The target is pyridoxamine 5'-phosphate oxidase from Clavibacter.

Target sequence: MTREGSTEYLTPEQCLALLRQRSVGRMAFVADGRIELFPVDYAVVAGAIRIHNSGGTKQAAFDRGQDVVFEVDEPGPIETWSVVVRGVARLVPDGAPAAPRLAPASTDLGRSHRVEIARVVMTGRLFGAPQHPVPVAPVHPVA

Starting antibody Fv, numbered sequentially along each chain: VH: QVQLVQSGAEVKKPGASVKVSCKAFGYTFTDATIHWVRQAPGQGLEWVGWIMPEDGETNYAQKFQGRVTMTRDTSISTAYMELSRLRSDDTAVYYCARVDWLDPENEIWGQGTMVTVSS VL: DIQMTQSPSSVSASVGDRVTIACRASESIIPFLNWYQQRPGKAPQLLIDAADNLASGVPSRFSGSGSGTDFTLTINSLQPEDFATYYCQQFFSSSRTFGGGTKLEIK

Predicted starting complex, target first:
């Protein structure tokens, strides 16, 4: 018998708070019938997720908006959290400043923000550290 | 510009009810939660509850459960907090605050409404 | 309810001083803690979101730190407008809880 650690679902406010604590996540999307997954640098700006141009992200895929899944997590000695974001990523023009009607400017990292995920649906989870190993589920063969 | 304007000061007797209003300006009223917080004279802040203006869902601190009712009228962008069976220790300034989960950094507070409960 | 304990309850300091205010939660609240500033006769204002994120328009002399149960607000180089009462507030549970406050007075 394994004891499952405590798990709670996070509110959207809590999800954004956690996203602001980190700067690296993973962004996934479908291109040419394949699932692509890239680590990306990001920042939260006025409730949107800005992806920094990292050189490994193909920007042309985002010209017309791209369905994406974006994920950030942090393992910890007592609690682990995970935030999954679903939304549409679009290019942001080079040199575009924070709009005057958005939140007052926060400290920018001094780099252009190139891609933005706006109007997101977030699912956040908080896990307690288990005292026993959790059984590993079998991996299904890909057909 | 975003602003919350509250109703004027009230003087009530013990056992009465009070209804405080909070009118919103400069944003789409249904896009953000309204919280109510009170502060007795010389004391700290105490959370009373929140209302979601879009659907009218509420959540009250257990201390106020059964005595507080939060409502809203979306046609005039106004939230209300009603506190019943007033006692002298309900004397406080009552604040409303706009909290937007998409942009929690831009939290906006009303000016406060003094409610005095005395015989 | 999660209990929030602030210390000290008051502090006297001079313009230019560095001041540190502590907040302790009765259980882990991760980084789900806000700091508020309240000047006399005014409504509270959000100062720091989620332990360390400065709210819009807050000067960089303010900083926050901590996670779990122990949190700190620091003011570097106090200015005359900083003499106020400071409150922490947890938003880990659905019932938000404020600390008792720390009054910062001019010496």

Every complex described here is a computed model, and every outcome is a prediction rather than a measurement.

## Step 1: heavy 101

The heavy Trp101→Gln variant's predicted affinity rises above that of the starting design. In CDR-H3, tryptophan lies against target Pro12, Glu13 and Met122. Glutamine keeps the first two, while light Phe91 loses touch with target Ala17. A smaller, polar side chain may suit the charged surroundings better. This variant becomes the working design.

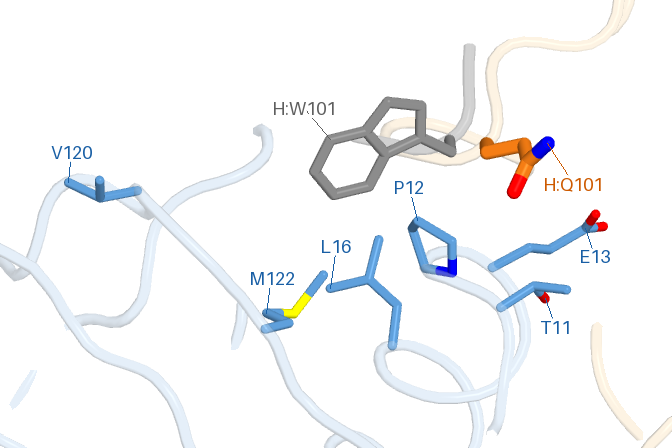
Heavy Trp101→Gln, with the old side chain gray, the new one orange, and target residues including Pro12, Glu13 and Met122 blue. Throughout, dashed lines are the polar contacts of just the one model drawn; a bond that most other predictions lack is treated as absent in the text.

## Step 2: heavy 103, light 30

Together, heavy Asp103→His and light Ile30→Leu are a predicted improvement. Aspartate has no stable partner, whereas histidine hydrogen-bonds to the backbone of target Ala46. In CDR-L1, leucine meets target Glu79 and Leu126 just as isoleucine does. The new bond is a plausible cause, but neither mutation is tested alone. Both carry forward.

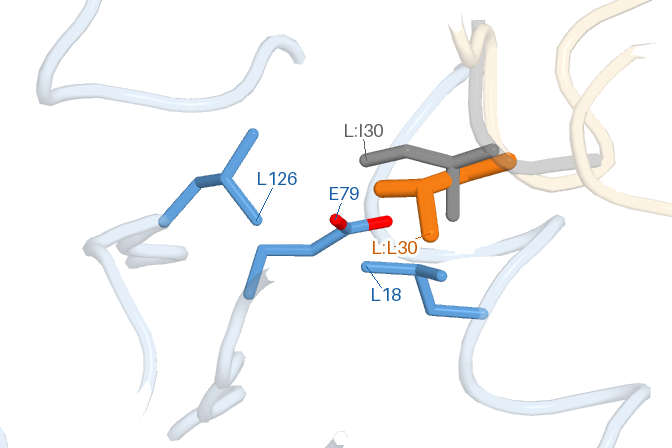
Light Ile30→Leu beside target Leu18, Glu79 and Leu126.

## Step 3: light 91

Following light Phe91→Gln, the modelled complex shows severely impaired binding. This CDR-L3 phenylalanine rests on the target helix at Glu13 and Gln14 and makes a backbone hydrogen bond to Gln14. With glutamine, the antibody cannot be placed reliably, which suggests that the ring helps seat it. Phenylalanine stays.

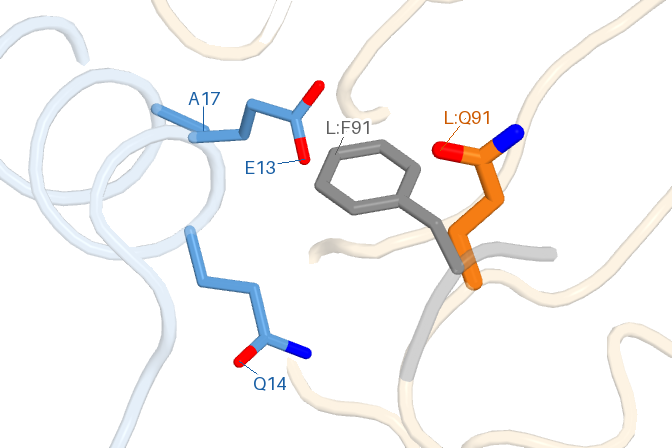
Light Phe91→Gln with target Glu13, Gln14 and Ala17.

## Step 4: heavy 105

Relative to the working design, heavy Glu105→Ile is predicted to leave complex formation about the same. The glutamate forms a salt bridge with target Arg20 in the starting design, but by now only grazes target Ala46, so there seems little to lose. Isoleucine finds no lasting contact and is not adopted.

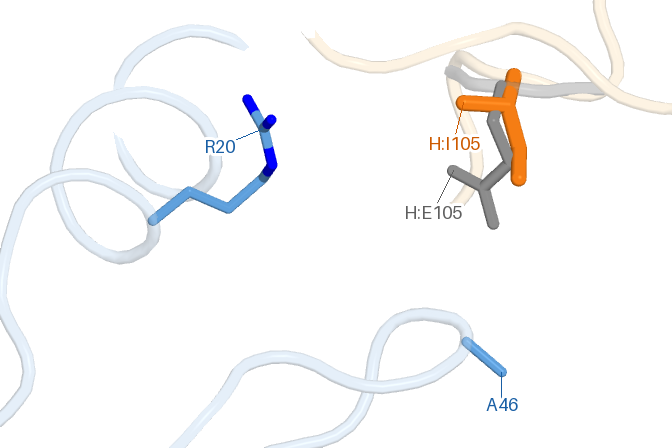
Heavy Glu105→Ile with target Arg20 and Ala46.

## Step 5: heavy 101, light 95

With heavy Gln101→Leu and light Ser95→Pro, computed affinity stays roughly level with the working design. The antibody shifts, and leucine keeps target Pro12 while exchanging Glu13 for Val142, perhaps an even trade. Neither residue at light 95 engages the target consistently. The pair is set aside.

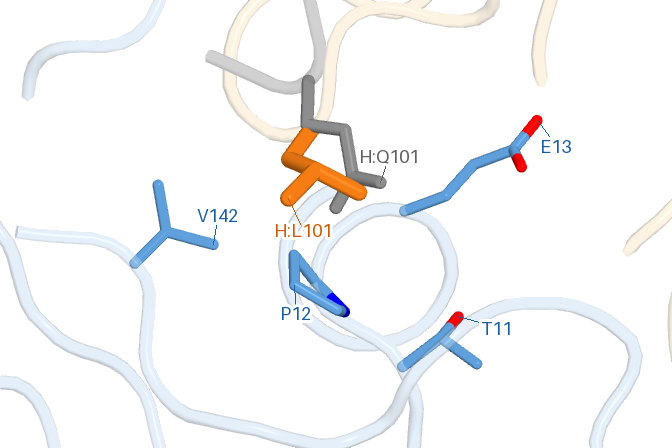
Heavy Gln101→Leu near target Pro12, Glu13 and Val142.

## Step 6: heavy 102, light 32

Heavy Leu102→Thr with light Phe32→Leu amounts to a predicted setback. The CDR-L1 ring covers target Leu10, Gln14, Ala17 and Leu18, while leucine reaches only Gln14 and Leu18. Nearby, light Leu30 trades target Leu126 for Leu18. Heavy 102 merely skims the target before and after, so the lost ring is the likelier cause. Neither mutation is kept.

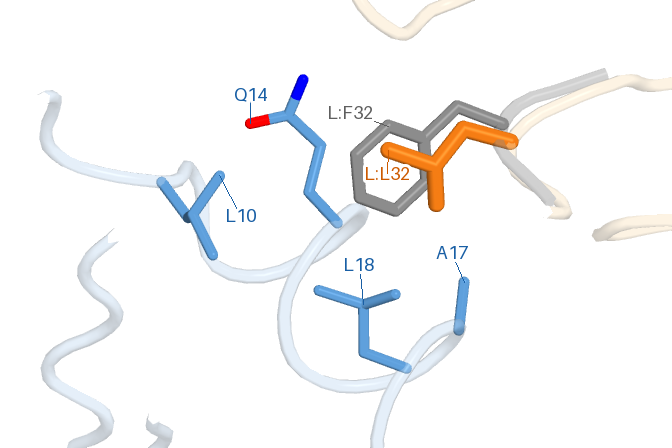
Light Phe32→Leu against target Leu10, Gln14, Ala17 and Leu18.

## Step 7: heavy 102, light 32

After heavy Leu102→Trp and light Phe32→Leu, predicted binding is far weaker than in the working design. Light Leu32 again holds only target Gln14 and Leu18. Tryptophan turns a glancing contact into packing against target Leu16, Val44, Gly47, Ala48 and Val120, but the antibody moves and heavy His103 loses its bond to target Ala46. The bulk may displace CDR-H3, at a cost that new contacts with target Arg20 do not repay. Both mutations are dropped.

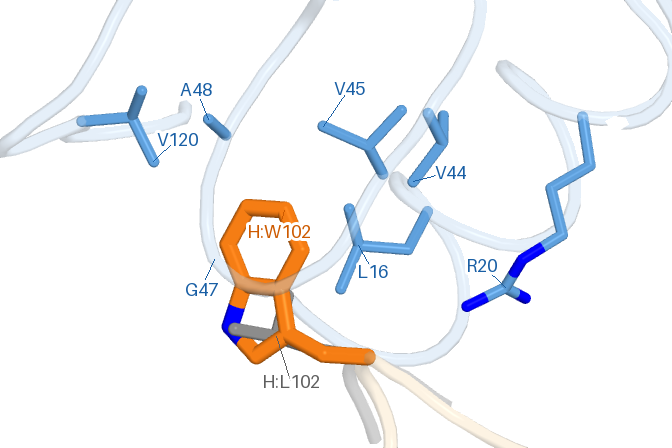
Heavy Leu102→Trp near target Leu16, Val44, Gly47 and Val120, with the old binder laid onto the new pose.

## Step 8: heavy 33, light 92

Compared with the working design, heavy Thr33→Asp plus light Phe92→Arg is expected to favor complex formation. In CDR-L3, arginine gives up phenylalanine's packing with target Leu126, keeps the backbone hydrogen bond to Gln14, and adds salt bridges to Glu8 and Glu79. Matching this acidic patch probably explains the gain. Heavy 33 has no steady partner in either form, though its effect is not isolated. Both join the working design.

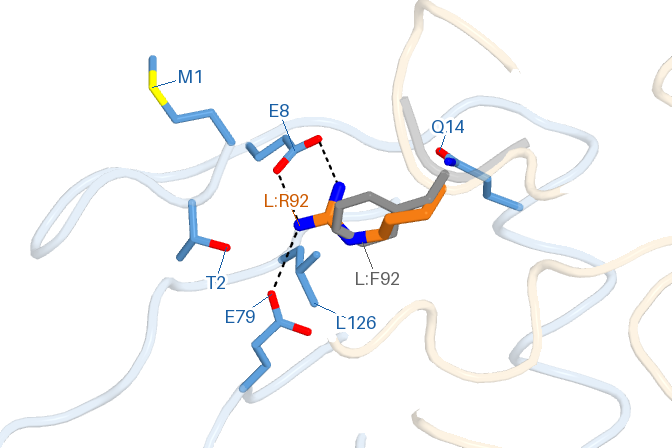
Light Phe92→Arg among target Glu8, Gln14, Glu79 and Leu126.

## Step 9: light 91

The light Phe91→Tyr variant's modelled affinity stays about level with the working design. Tyrosine preserves the packing with target Glu13 and Gln14 and the backbone hydrogen bond, supporting the idea that the ring is what matters. Light Asp49 no longer sits near the like charge of target Glu13, without evident benefit. Phenylalanine is retained.

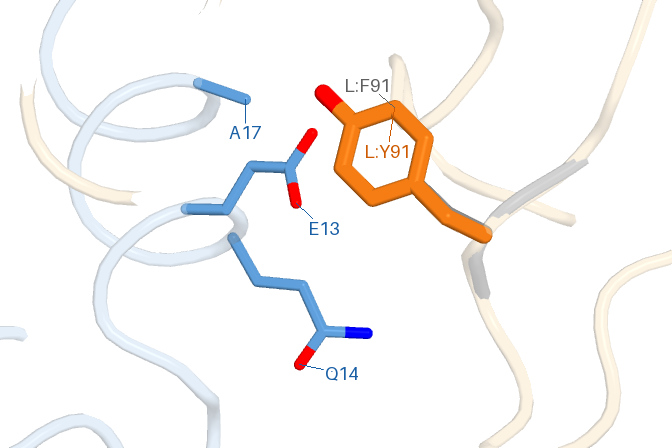
Light Phe91→Tyr beside target Glu13, Gln14 and Ala17.

## Step 10: light 32 and 92

For light Phe32→Tyr with light Arg92→Val, the prediction is a large setback. Valine keeps the backbone bond to target Gln14 but forfeits both salt bridges. Tyrosine touches the same target residues as phenylalanine: Gln14, Ala17 and Leu18. Lost charge pairing is the visible explanation, although the added hydroxyl could also carry a cost. Neither mutation goes forward.

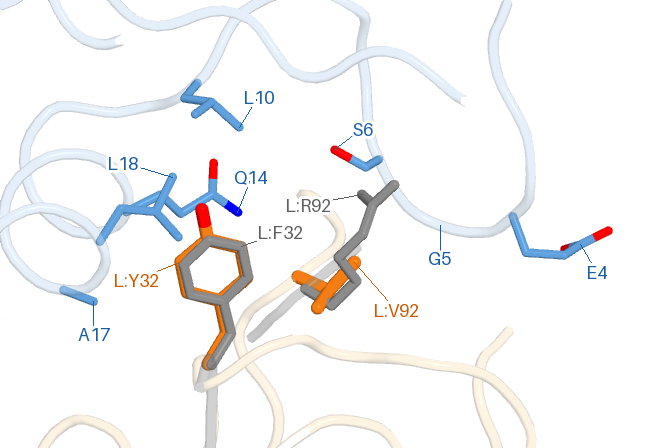
Light Phe32→Tyr and Arg92→Val with target Leu10, Gln14, Ala17 and Leu18.

## Step 11: heavy 102, light 32

Following heavy Leu102→Phe and light Phe32→Leu, the computed complex shows impaired binding. Heavy Phe102 settles against target Pro12 and Met122, which leucine only brushes. Light Leu32, however, retains just target Gln14, and light Pro31 loses target Ala17. The extra heavy-chain packing apparently cannot offset thinner coverage of the helix, and the working design stands.

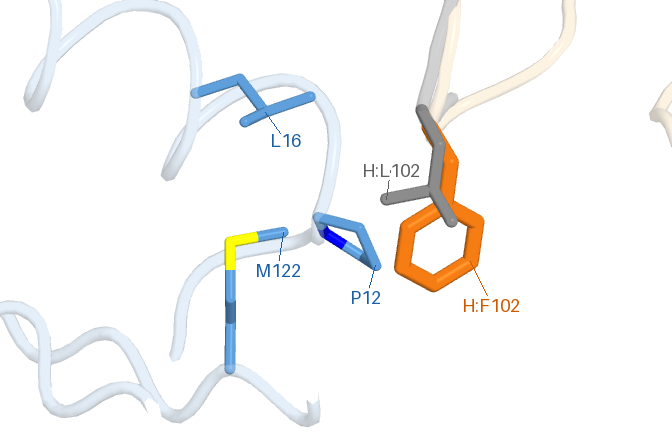
Heavy Leu102→Phe near target Pro12, Leu16 and Met122.

## Step 12: light 32

Relative to the working design, light Phe32→His is predicted to disfavor complex formation. Histidine keeps target Gln14 and Leu18 and hydrogen-bonds to the Gln14 backbone, but loses Ala17. Heavy Gln101 also gains a bond to the backbone of target Glu13. This single mutation suggests that broad nonpolar packing is worth more here than added hydrogen bonds. Phenylalanine remains.

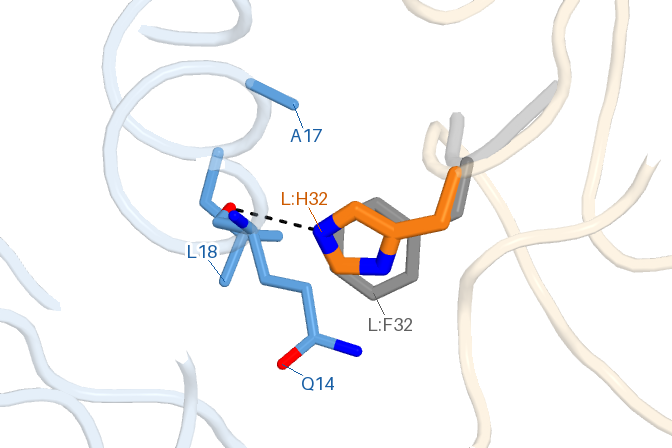
Light Phe32→His against target Gln14, Ala17 and Leu18.

## Step 13: heavy 101, light 34

With heavy Gln101→Leu and light Asn34→Arg, expected affinity sinks below that of the working design. Leucine keeps target Pro12 and Glu13, and arginine forms a salt bridge with Glu13, which asparagine hardly reaches. Neighboring contacts rearrange, with heavy Pro104 moving from target Glu13 to Leu16. The contacts do not clearly explain the decline, but since heavy Leu101 is tolerated in step 5, crowding by arginine is a possibility. Both are discarded.

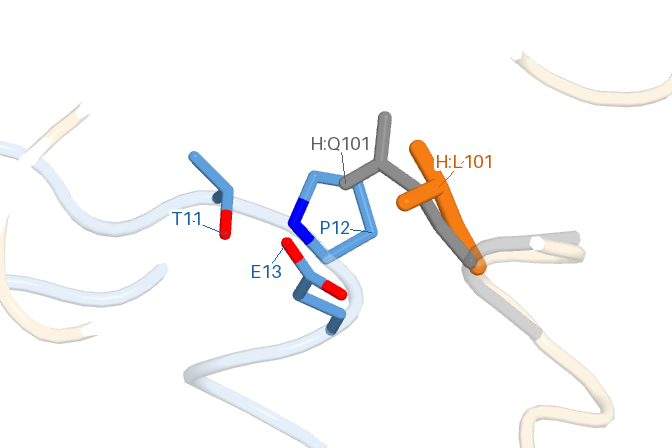
Heavy Gln101→Leu beside target Thr11, Pro12 and Glu13.

## Step 14: heavy 56, light 93

Heavy Gly56→Ala with light Ser93→Gly is predicted to be a neutral change. These CDR-H2 and CDR-L3 positions make no persistent target contact before or after, which probably accounts for the result. Neither mutation is adopted.

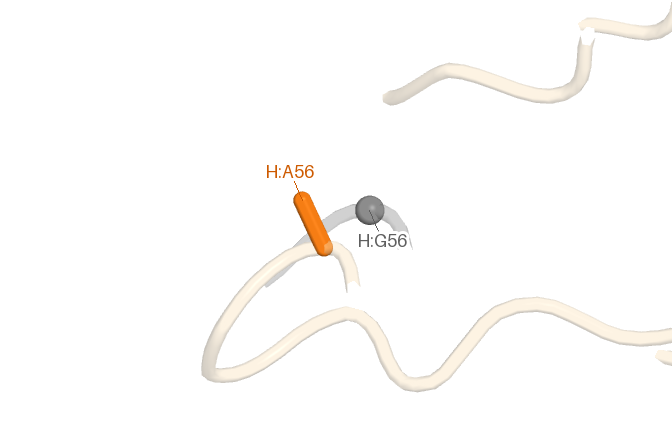
Heavy Gly56→Ala, with no target residue close enough to draw.

## What the predictions favor

The best design is the one from step 8, predicted to bind far better than the start. It carries heavy Thr33→Asp, Trp101→Gln and Asp103→His, with light Ile30→Leu and Phe92→Arg.

Final sequence: VH: QVQLVQSGAEVKKPGASVKVSCKAFGYTFTDADIHWVRQAPGQGLEWVGWIMPEDGETNYAQKFQGRVTMTRDTSISTAYMELSRLRSDDTAVYYCARVDQLHPENEIWGQGTMVTVSS VL: DIQMTQSPSSVSASVGDRVTIACRASESILPFLNWYQQRPGKAPQLLIDAADNLASGVPSRFSGSGSGTDFTLTINSLQPEDFATYYCQQFRSSSRTFGGGTKLEIK

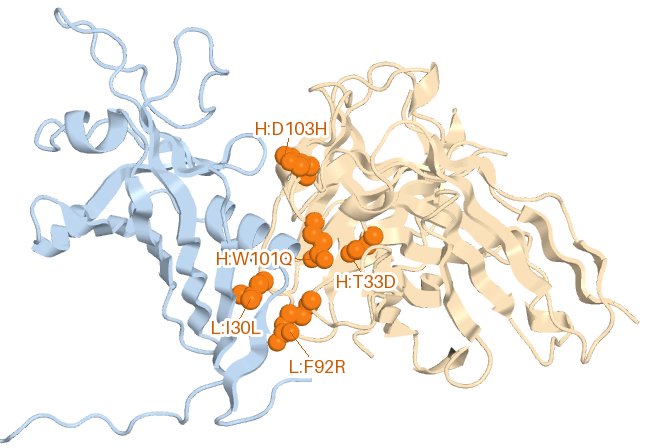
The final complex, with the target pale blue, the binder pale orange and side chains that differ from the start as orange spheres.

The predictions favor a binder that covers the target helix from Pro12 to Gln21, chiefly through the light chain. They prefer phenylalanine at light 32 and either phenylalanine or tyrosine at light 91. Positive charges complement these rings, with light Arg92 pairing with target Glu8 and Glu79, and light Arg96, never varied, with target Glu13. In the heavy chain, glutamine is preferred to tryptophan at 101, and His103 reaches target Ala46.

The models argue against polar replacements such as histidine at light 32 or glutamine at light 91. On the less certain evidence of paired mutations, they also disfavor leucine at light 32, removing the charge at light 92, and adding tryptophan at heavy 102 or arginine at light 34.